Nanobody mutations against a DUF2533 domain-containing protein from Bacillales

Target sequence: MSVHHALTEHAKKLNTRITRFLELDAKREAFIEEALSLSKAGKAFSTEKINEVTEEINQLARQGIVPSRKLVTAEMVEEYAGRTK

Starting nanobody, numbered sequentially along the chain: QVQLVESGGGLVQAGGSLRLSCAASGLFILLATVAWFRRAPGKEREFVAAIRVTGGRTYYADSVKGRFTISRDHAKNTVSLQMNSLRPEDTAVYYCAADLFGNYLGLDSADSYDYWGQGTRVTVSA

Predicted complex (target, then binder):
């Protein structure tokens, strides 16, 4: 197994991890946008879907290279929805 | 250690152009939402532009739409702000900011950003 082949395999694993992070982060952002939209409309919302994805991101982040994400609380959603109307 | 360093500020006449650059170390720009904010003398910081992690989507304050373009260069680990058709009211210190941890919620809120540069001064003369 050449050094060149080992470096290529390492690069593929890093790219896979980064790609998965970007997929999860996009999903998290979409759930945040949904919660914000409901909050601005005065409707009930949940952060549960946001934080399920957040925990998945954080499991991935334990492997290094990609960042972790903070859990989102209902108070955060309400506060920001009030500021950005 | 995360560090953001702005460059490209200077003096320019109205109608002119400048290109600001934000170089990052200690983080991958690809994985962060990066924004530019500015502060004019005697005013609070205001949002200028942002580029999201997801799809590289870009967002602009109404006051700069059509004149400014935010972009990023993954190879150089930099974010740039191309500023065209500059006006005296664009005079400010421009700050690069990064949201690495997805802290919250709005691209246009300074509270959403964990890391900040020292700023680069832009002066637009009449």
């Amino acid at each position: 197994m050449s050094v060149h082949h080992a470096l290529t395999e390492h690069a593929k694993k890093l790219n896979t991890r980064i790609t998965r992070f970007l997929e999860l982060d996009a999903k998290r952002e979409a759930f945040i946008e949904e919660a914000l939209s409901l909050s601005k409309a005065g409707k009930a919302f949940s952060t549960e879907k946001i934080n399920e994805v957040t925990e998945e991101i954080n499991q991935l982040a334990r492997q290094g290279i990609v960042p972790s994400r903070k859990l989102v609380t209902a108070e955060m959603v309400e506060e920001y929805a009030g500021r950005t109307k | 250690q995360v560090q953001l360093v702005e460059s490209g500020g200077g003096l320019v006449q109205a109608g002119g152009s400048l290109r600001l650059s934000c170089a990052a170390s200690g983080l991958f720009i690809l994985l962060a939402t990066v924004a530019w904010f500015r502060r004019a003398p005697g005013k609070e910081r205001e949002f200028v532009a942002a580029i999201r992690v997801t799809g590289g989507r870009t967002y602009y304050a109404d006051s700069v739409k059509g004149r400014f373009t935010i972009s990023r260069d993954h190879a150089k680990n930099t974010v740039s702000l191309q500023m065209n058709s500059l006006r005296p009211e664009d005079t400010a210190v421009y700050y690069c900011a990064a949201d690495l941890f997805g802290n919250y919620l709005g691209l246009d809120s300074a509270d959403s950003y964990d890391y900040w540069g020292q700023g680069t001064r832009v002066t637009v003369s009449a």

No measurements enter this document; all structures and outcomes are predicted.

Round 1 tries Y104M in the binder's CDR3. Set against the starting design, the variant is predicted to be a roughly equivalent binder. Y104 has no steady target contact, whereas M104 rests against the target's helical E29 and I32. Meanwhile, hydrogen bonds from binder N103 to target K70 and from binder S109 to target R83 disappear, which may cancel the new packing. The starting design remains the incumbent.

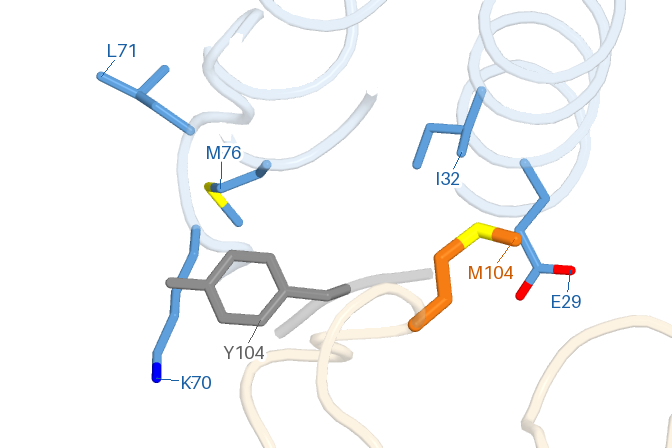
Y104M, with the old side chain in gray, the new one in orange, and target residues including E29, I32 and K70 in blue. These views use one predicted model apiece and draw its polar contacts as dashes; the description keeps to bonds found in a majority of the models.

Round 2 tries L31F+F101Q. The change greatly helps predicted binding. In CDR1, L31 lies against target F21, V66 and P67; F31 keeps these, reaches I18 and adds a backbone hydrogen bond to R69. The larger ring plausibly covers this hydrophobic patch more fully. Q101 retains the backbone pairing with target K70, which needs no particular side chain. Binder Y104 gains packing on target E29, while N103 loses its packing on target K70. Both mutations carry forward, though this round cannot divide the credit.

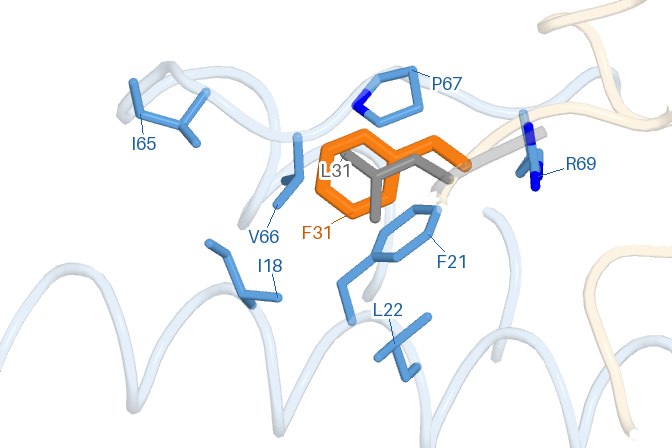
L31F beside target I18, F21, V66, P67 and R69.

Round 3 tries N103S, and the computed consequence for complex formation is a large loss. N103 only grazes target K70, and S103 only brushes R28, I32, V72 and M76. The clearer changes are elsewhere: binder T54 loses its hydrogen bond to target E29, and Y104 loses both its packing on target E29 and a hydrogen bond to E33. Asparagine may therefore help hold the shape of CDR3. N103 stays.

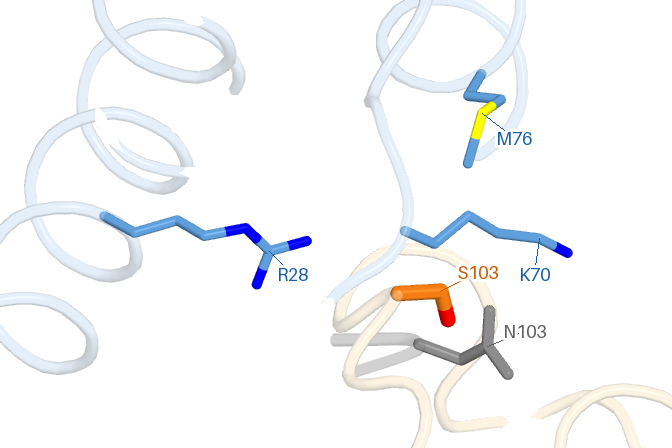
N103S with target R28, K70 and M76.

Round 4 tries the reversion F31L. Judged against the incumbent, its effect on predicted binding is a reduction. Leucine contacts target F21, L22, V66 and P67 but gives up I18 and the backbone hydrogen bond to R69. New packing of binder F28 on target I65 and of Q101 on target K70 apparently does not compensate. Because Q101 is unchanged, this isolates a preference for phenylalanine over leucine, and F31 stays.

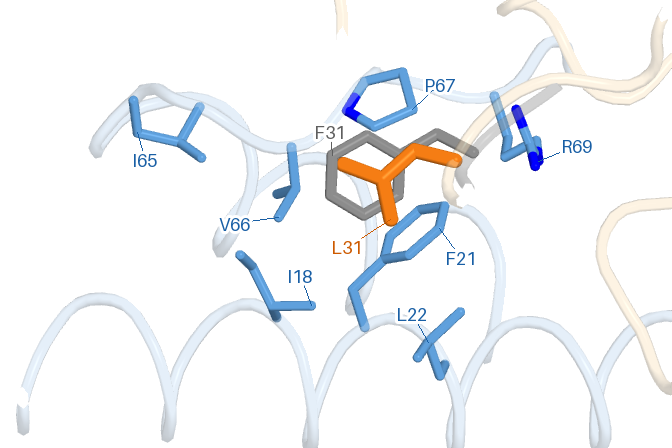
F31L among target I18, F21, L22, V66 and P67.

Round 5 compares L30G+F31M+G106I with the incumbent: predicted binding is far worse. M31 preserves the contacts of F31. L30 skims target I18 and L22, and G30 skims only L22. Position 106 trades a faint touch on target Y80 for packing on R83. Binder F28 and N103 gain packing, while L105 loses target V77. These contacts hardly explain so large a drop; adding one glycine and removing another may disturb the loops. None of the mutations is kept.

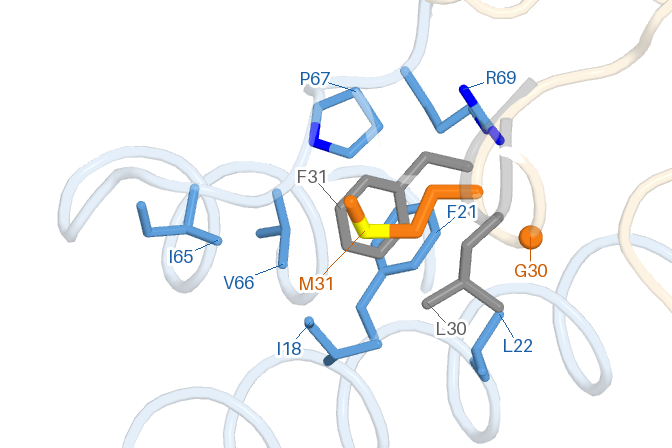
F31M and L30G near target I18, F21, L22, V66 and P67.

Round 6 tries T54Y in CDR2, and this variant is expected to bind about as well as the incumbent. T54 sits against target A26 and hydrogen-bonds to E29. Y54 exchanges both for contact with target L22, which binder F31 now also reaches. Hydrophobic packing seems to offset the lost polar contact, and the incumbent stands.

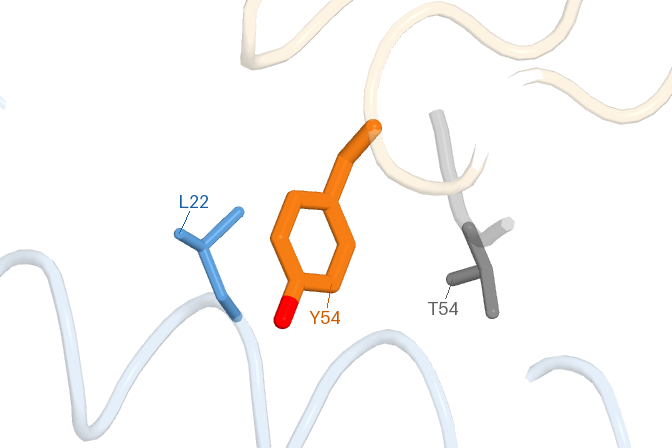
T54Y beside target L22, with the old binder laid onto the new pose.

Round 7 tries T54I. Set against the incumbent, the variant is predicted to be a weaker binder. Like tyrosine, isoleucine leaves target A26 and E29 for L22, but this time binder F31 gains nothing. That difference might separate the two outcomes, since the contacts at position 54 alone do not. T54 stays.

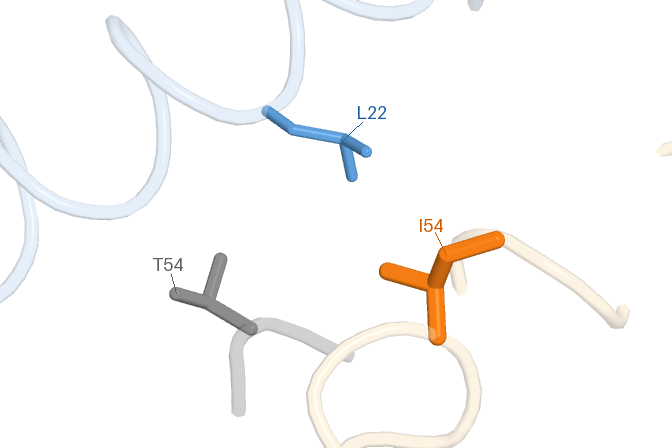
T54I beside target L22, with the old binder superimposed on the new pose.

Round 8 tries L30F+G102K. The change badly hurts predicted binding, and the variant cannot be placed reliably on the target. In the incumbent, L30 lightly touches target I18 and L22, and the G102 backbone hydrogen-bonds to target R28. Lysine would bring bulk and positive charge close to target R28, R69 and K70. That is a plausible cause, but L30F could also contribute. Both are dropped.

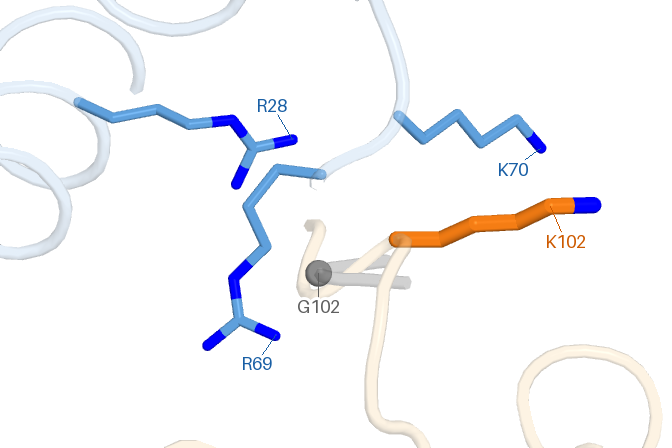
G102K near target R28, R69 and K70, with the variant laid onto the earlier design's pose.

Round 9 tries L30F+F31R+R52T, and the modelled result for complex formation is a large loss. Again no dependable pose emerges, so only the old contacts offer clues. F31R puts a charge where a ring covered the target's hydrophobic patch, and R52T removes the side chain that forms salt bridges with target E29 and E33. L30F alters a marginal contact, yet it is shared with round 8 and cannot be cleared. The incumbent is unchanged.

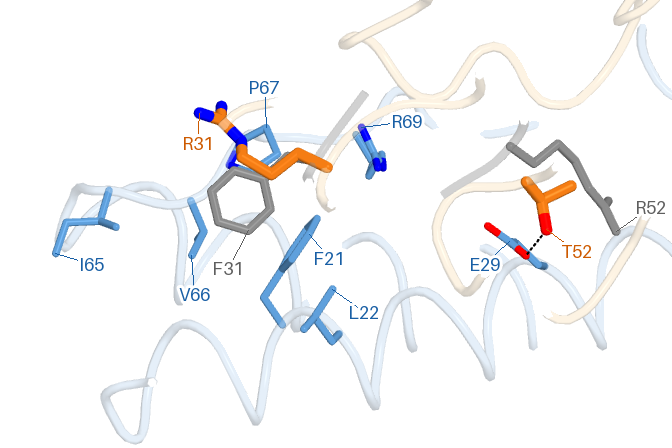
F31R and R52T with target F21, E29, V66 and P67.

Round 10 tries V53T+Q101D+A110E. Its effect on computed binding, relative to the incumbent, is a reduction. D101 keeps the backbone pairing with target K70 and adds packing and a salt bridge to it. Position 53 stays in glancing contact, and position 110 has no steady partner before or after. Binder Y104 gains target L36, but T54 loses its hydrogen bond to target E29. The new salt bridge is evidently not enough to carry this combination, which is discarded.

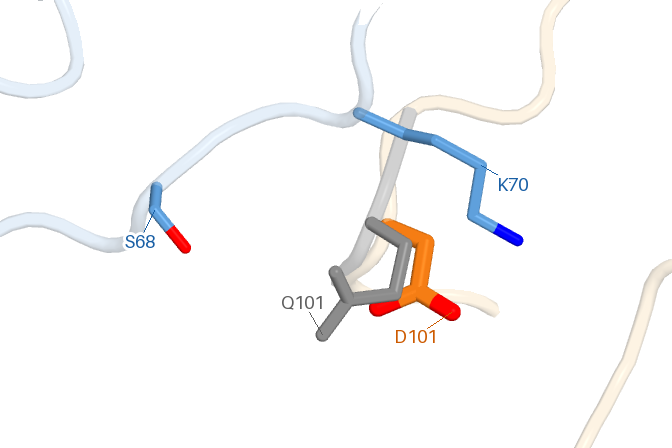
Q101D next to target S68 and K70.

Round 11 compares T54R+Y59M+S109R with the incumbent: predicted binding is better. Where T54 reached target A26 and E29, R54 stretches along L22, D25 and A26 and forms salt bridges with D25 and E29, a natural match for this acidic helix. M59 comes just within reach of target Y80, where Y59 had no steady contact. Position 109, also previously free, now forms a salt bridge with target E79 and lies against R83 despite their like charges. Binder D108 gains a salt bridge to target R83, and F31 gains target L22. All three mutations carry forward, with their separate contributions unresolved.

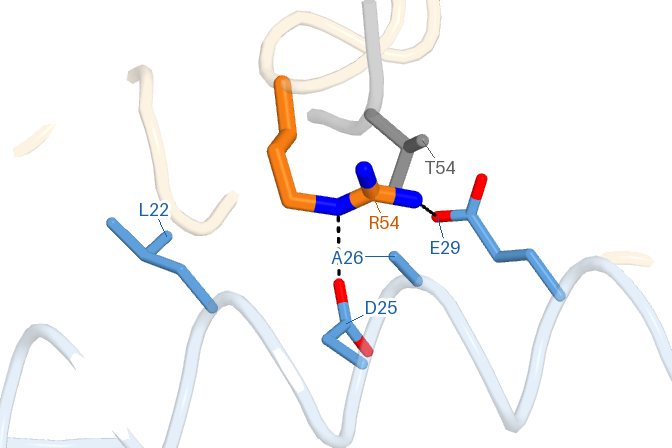
T54R alongside target L22, D25, A26 and E29.

Round 12 tries G102S+L105W, and this variant is expected to bind far more weakly. S102 contacts target R69 but lacks glycine's backbone hydrogen bond to R28. L105 nestles among target I32, L36, M76, V77 and Y80, with a backbone hydrogen bond to R83; W105 retains only L36 and Y80, suggesting that it is too bulky for the site. The salt bridges from binder D108 and R109 also vanish. Either mutation could be responsible, and neither is kept.

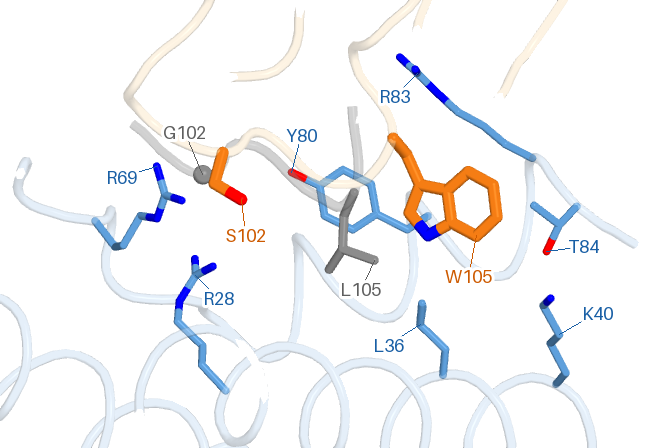
L105W and G102S with target R28, L36, R69 and Y80.

Round 13 tries L107H. Set against the incumbent, the variant is predicted to be a stronger binder. L107 has no lasting target contact, whereas H107 both rests against target Y80 and hydrogen-bonds to it. Histidine's polar ring seems well suited to a tyrosine, which offers both a flat surface and a hydroxyl. The gain belongs to this single mutation, which joins the incumbent.

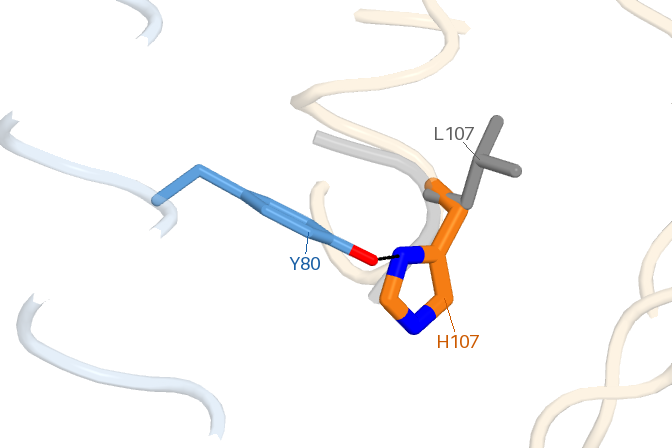
L107H beside target Y80.

Round 14 tries R54K+G102I+H107Q. The change severely hurts modelled binding. K54 keeps the positive charge but contacts only target L22, without the salt bridges to D25 and E29. I102 loses the backbone hydrogen bond to target R28 and merely grazes R69 and K70. Q107 lets go of target Y80. With all these sites disrupted together, no single mutation can be blamed, and the incumbent stands.

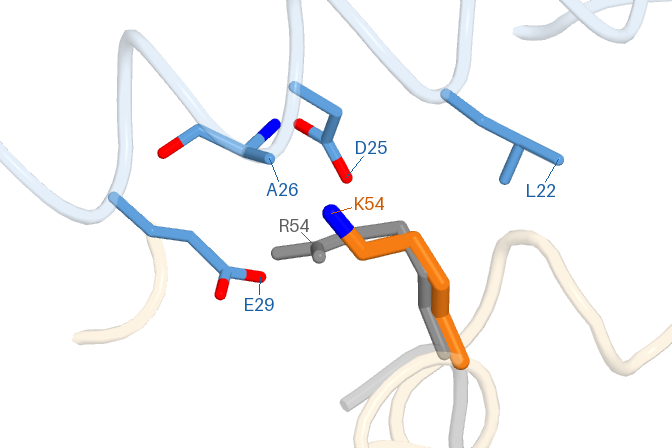
R54K with target L22, D25, A26 and E29.

Round 15 tries Y104K, and the predicted consequence for complex formation is a large loss. Y104 leans on target E29, while the lysine variant has no reliable pose to inspect. Target E29 and E33 might seem to invite a positive charge, but hydrophobic I32 and L36 lie nearby too. Since methionine is tolerated in the starting design, this position may need a largely nonpolar side chain. Y104 stays.

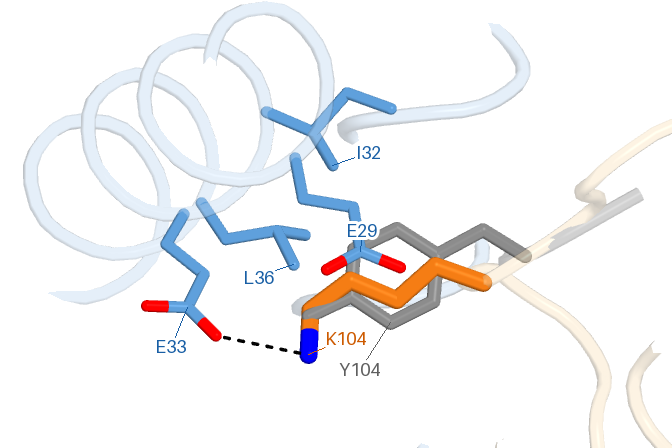
Y104K near target E29, I32, E33 and L36.

Round 16 tries L105K. Judged against the incumbent, its effect on predicted binding is a reduction. Lysine keeps contact with target Y80 and hydrogen-bonds to its backbone, but leaves I32, L36, M76, V77 and R83 and approaches the like-charged K40. Binder L100 and Y104 gain packing, while the R52 salt bridge to target E33, R54 packing on target D25 and the H107 hydrogen bond to target Y80 are lost. A charge appears ill suited to this hydrophobic site, and L105 stays.

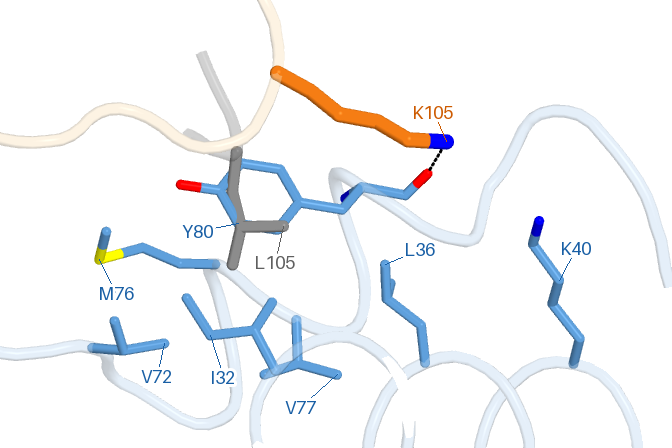
L105K among target I32, L36, K40, M76, V77 and Y80.

The best design is the incumbent from round 13, carrying L31F+T54R+Y59M+F101Q+L107H+S109R. It is predicted to bind far better than the start, with a confidently modelled interface.

Final sequence: QVQLVESGGGLVQAGGSLRLSCAASGLFILFATVAWFRRAPGKEREFVAAIRVRGGRTMYADSVKGRFTISRDHAKNTVSLQMNSLRPEDTAVYYCAADLQGNYLGHDRADSYDYWGQGTRVTVSA

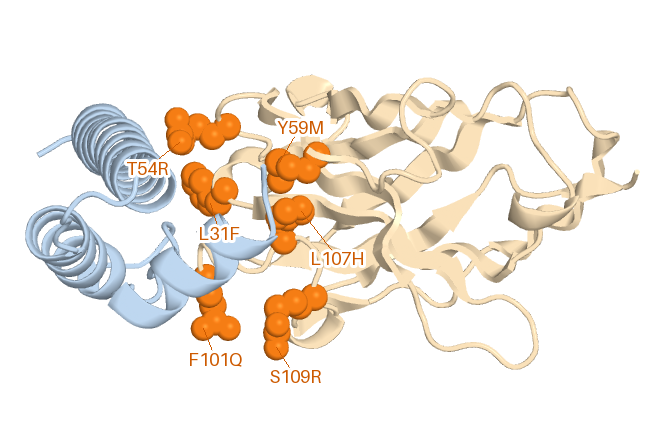
The whole final complex, with the target in pale blue, the binder in pale orange and side chains that differ from the start as orange spheres.

The predictions favor a binder that covers two hydrophobic sites on this target. At binder position 31, phenylalanine spans target I18, F21, L22, V66 and P67 and outperforms leucine. At 105, leucine fits among target I32, L36, M76, V77 and Y80, and histidine at 107 adds packing and a hydrogen bond to that same Y80.

They also favor CDR2 arginines at 52, 54 and 57 facing the target's acidic D25, E29 and E33, although none is tested alone. The backbone of binder residues 100 to 102 hydrogen-bonds to target R69, K70 and R28. That part of CDR3 does best with glycine at 102, asparagine at 103 and an uncharged, sizeable residue such as tyrosine at 104.

The predictions argue against lysine at 104 or 105, serine at 103 and isoleucine at 54. Less certainly, because they appear only in combinations, they also disfavor replacing L30 or G102, removing R52, a charge at 31 and tryptophan at 105. A nearby opposite charge is no guarantee of a predicted gain, and the improvements here add contacts while leaving both hydrophobic anchors and the CDR3 backbone bonds in place.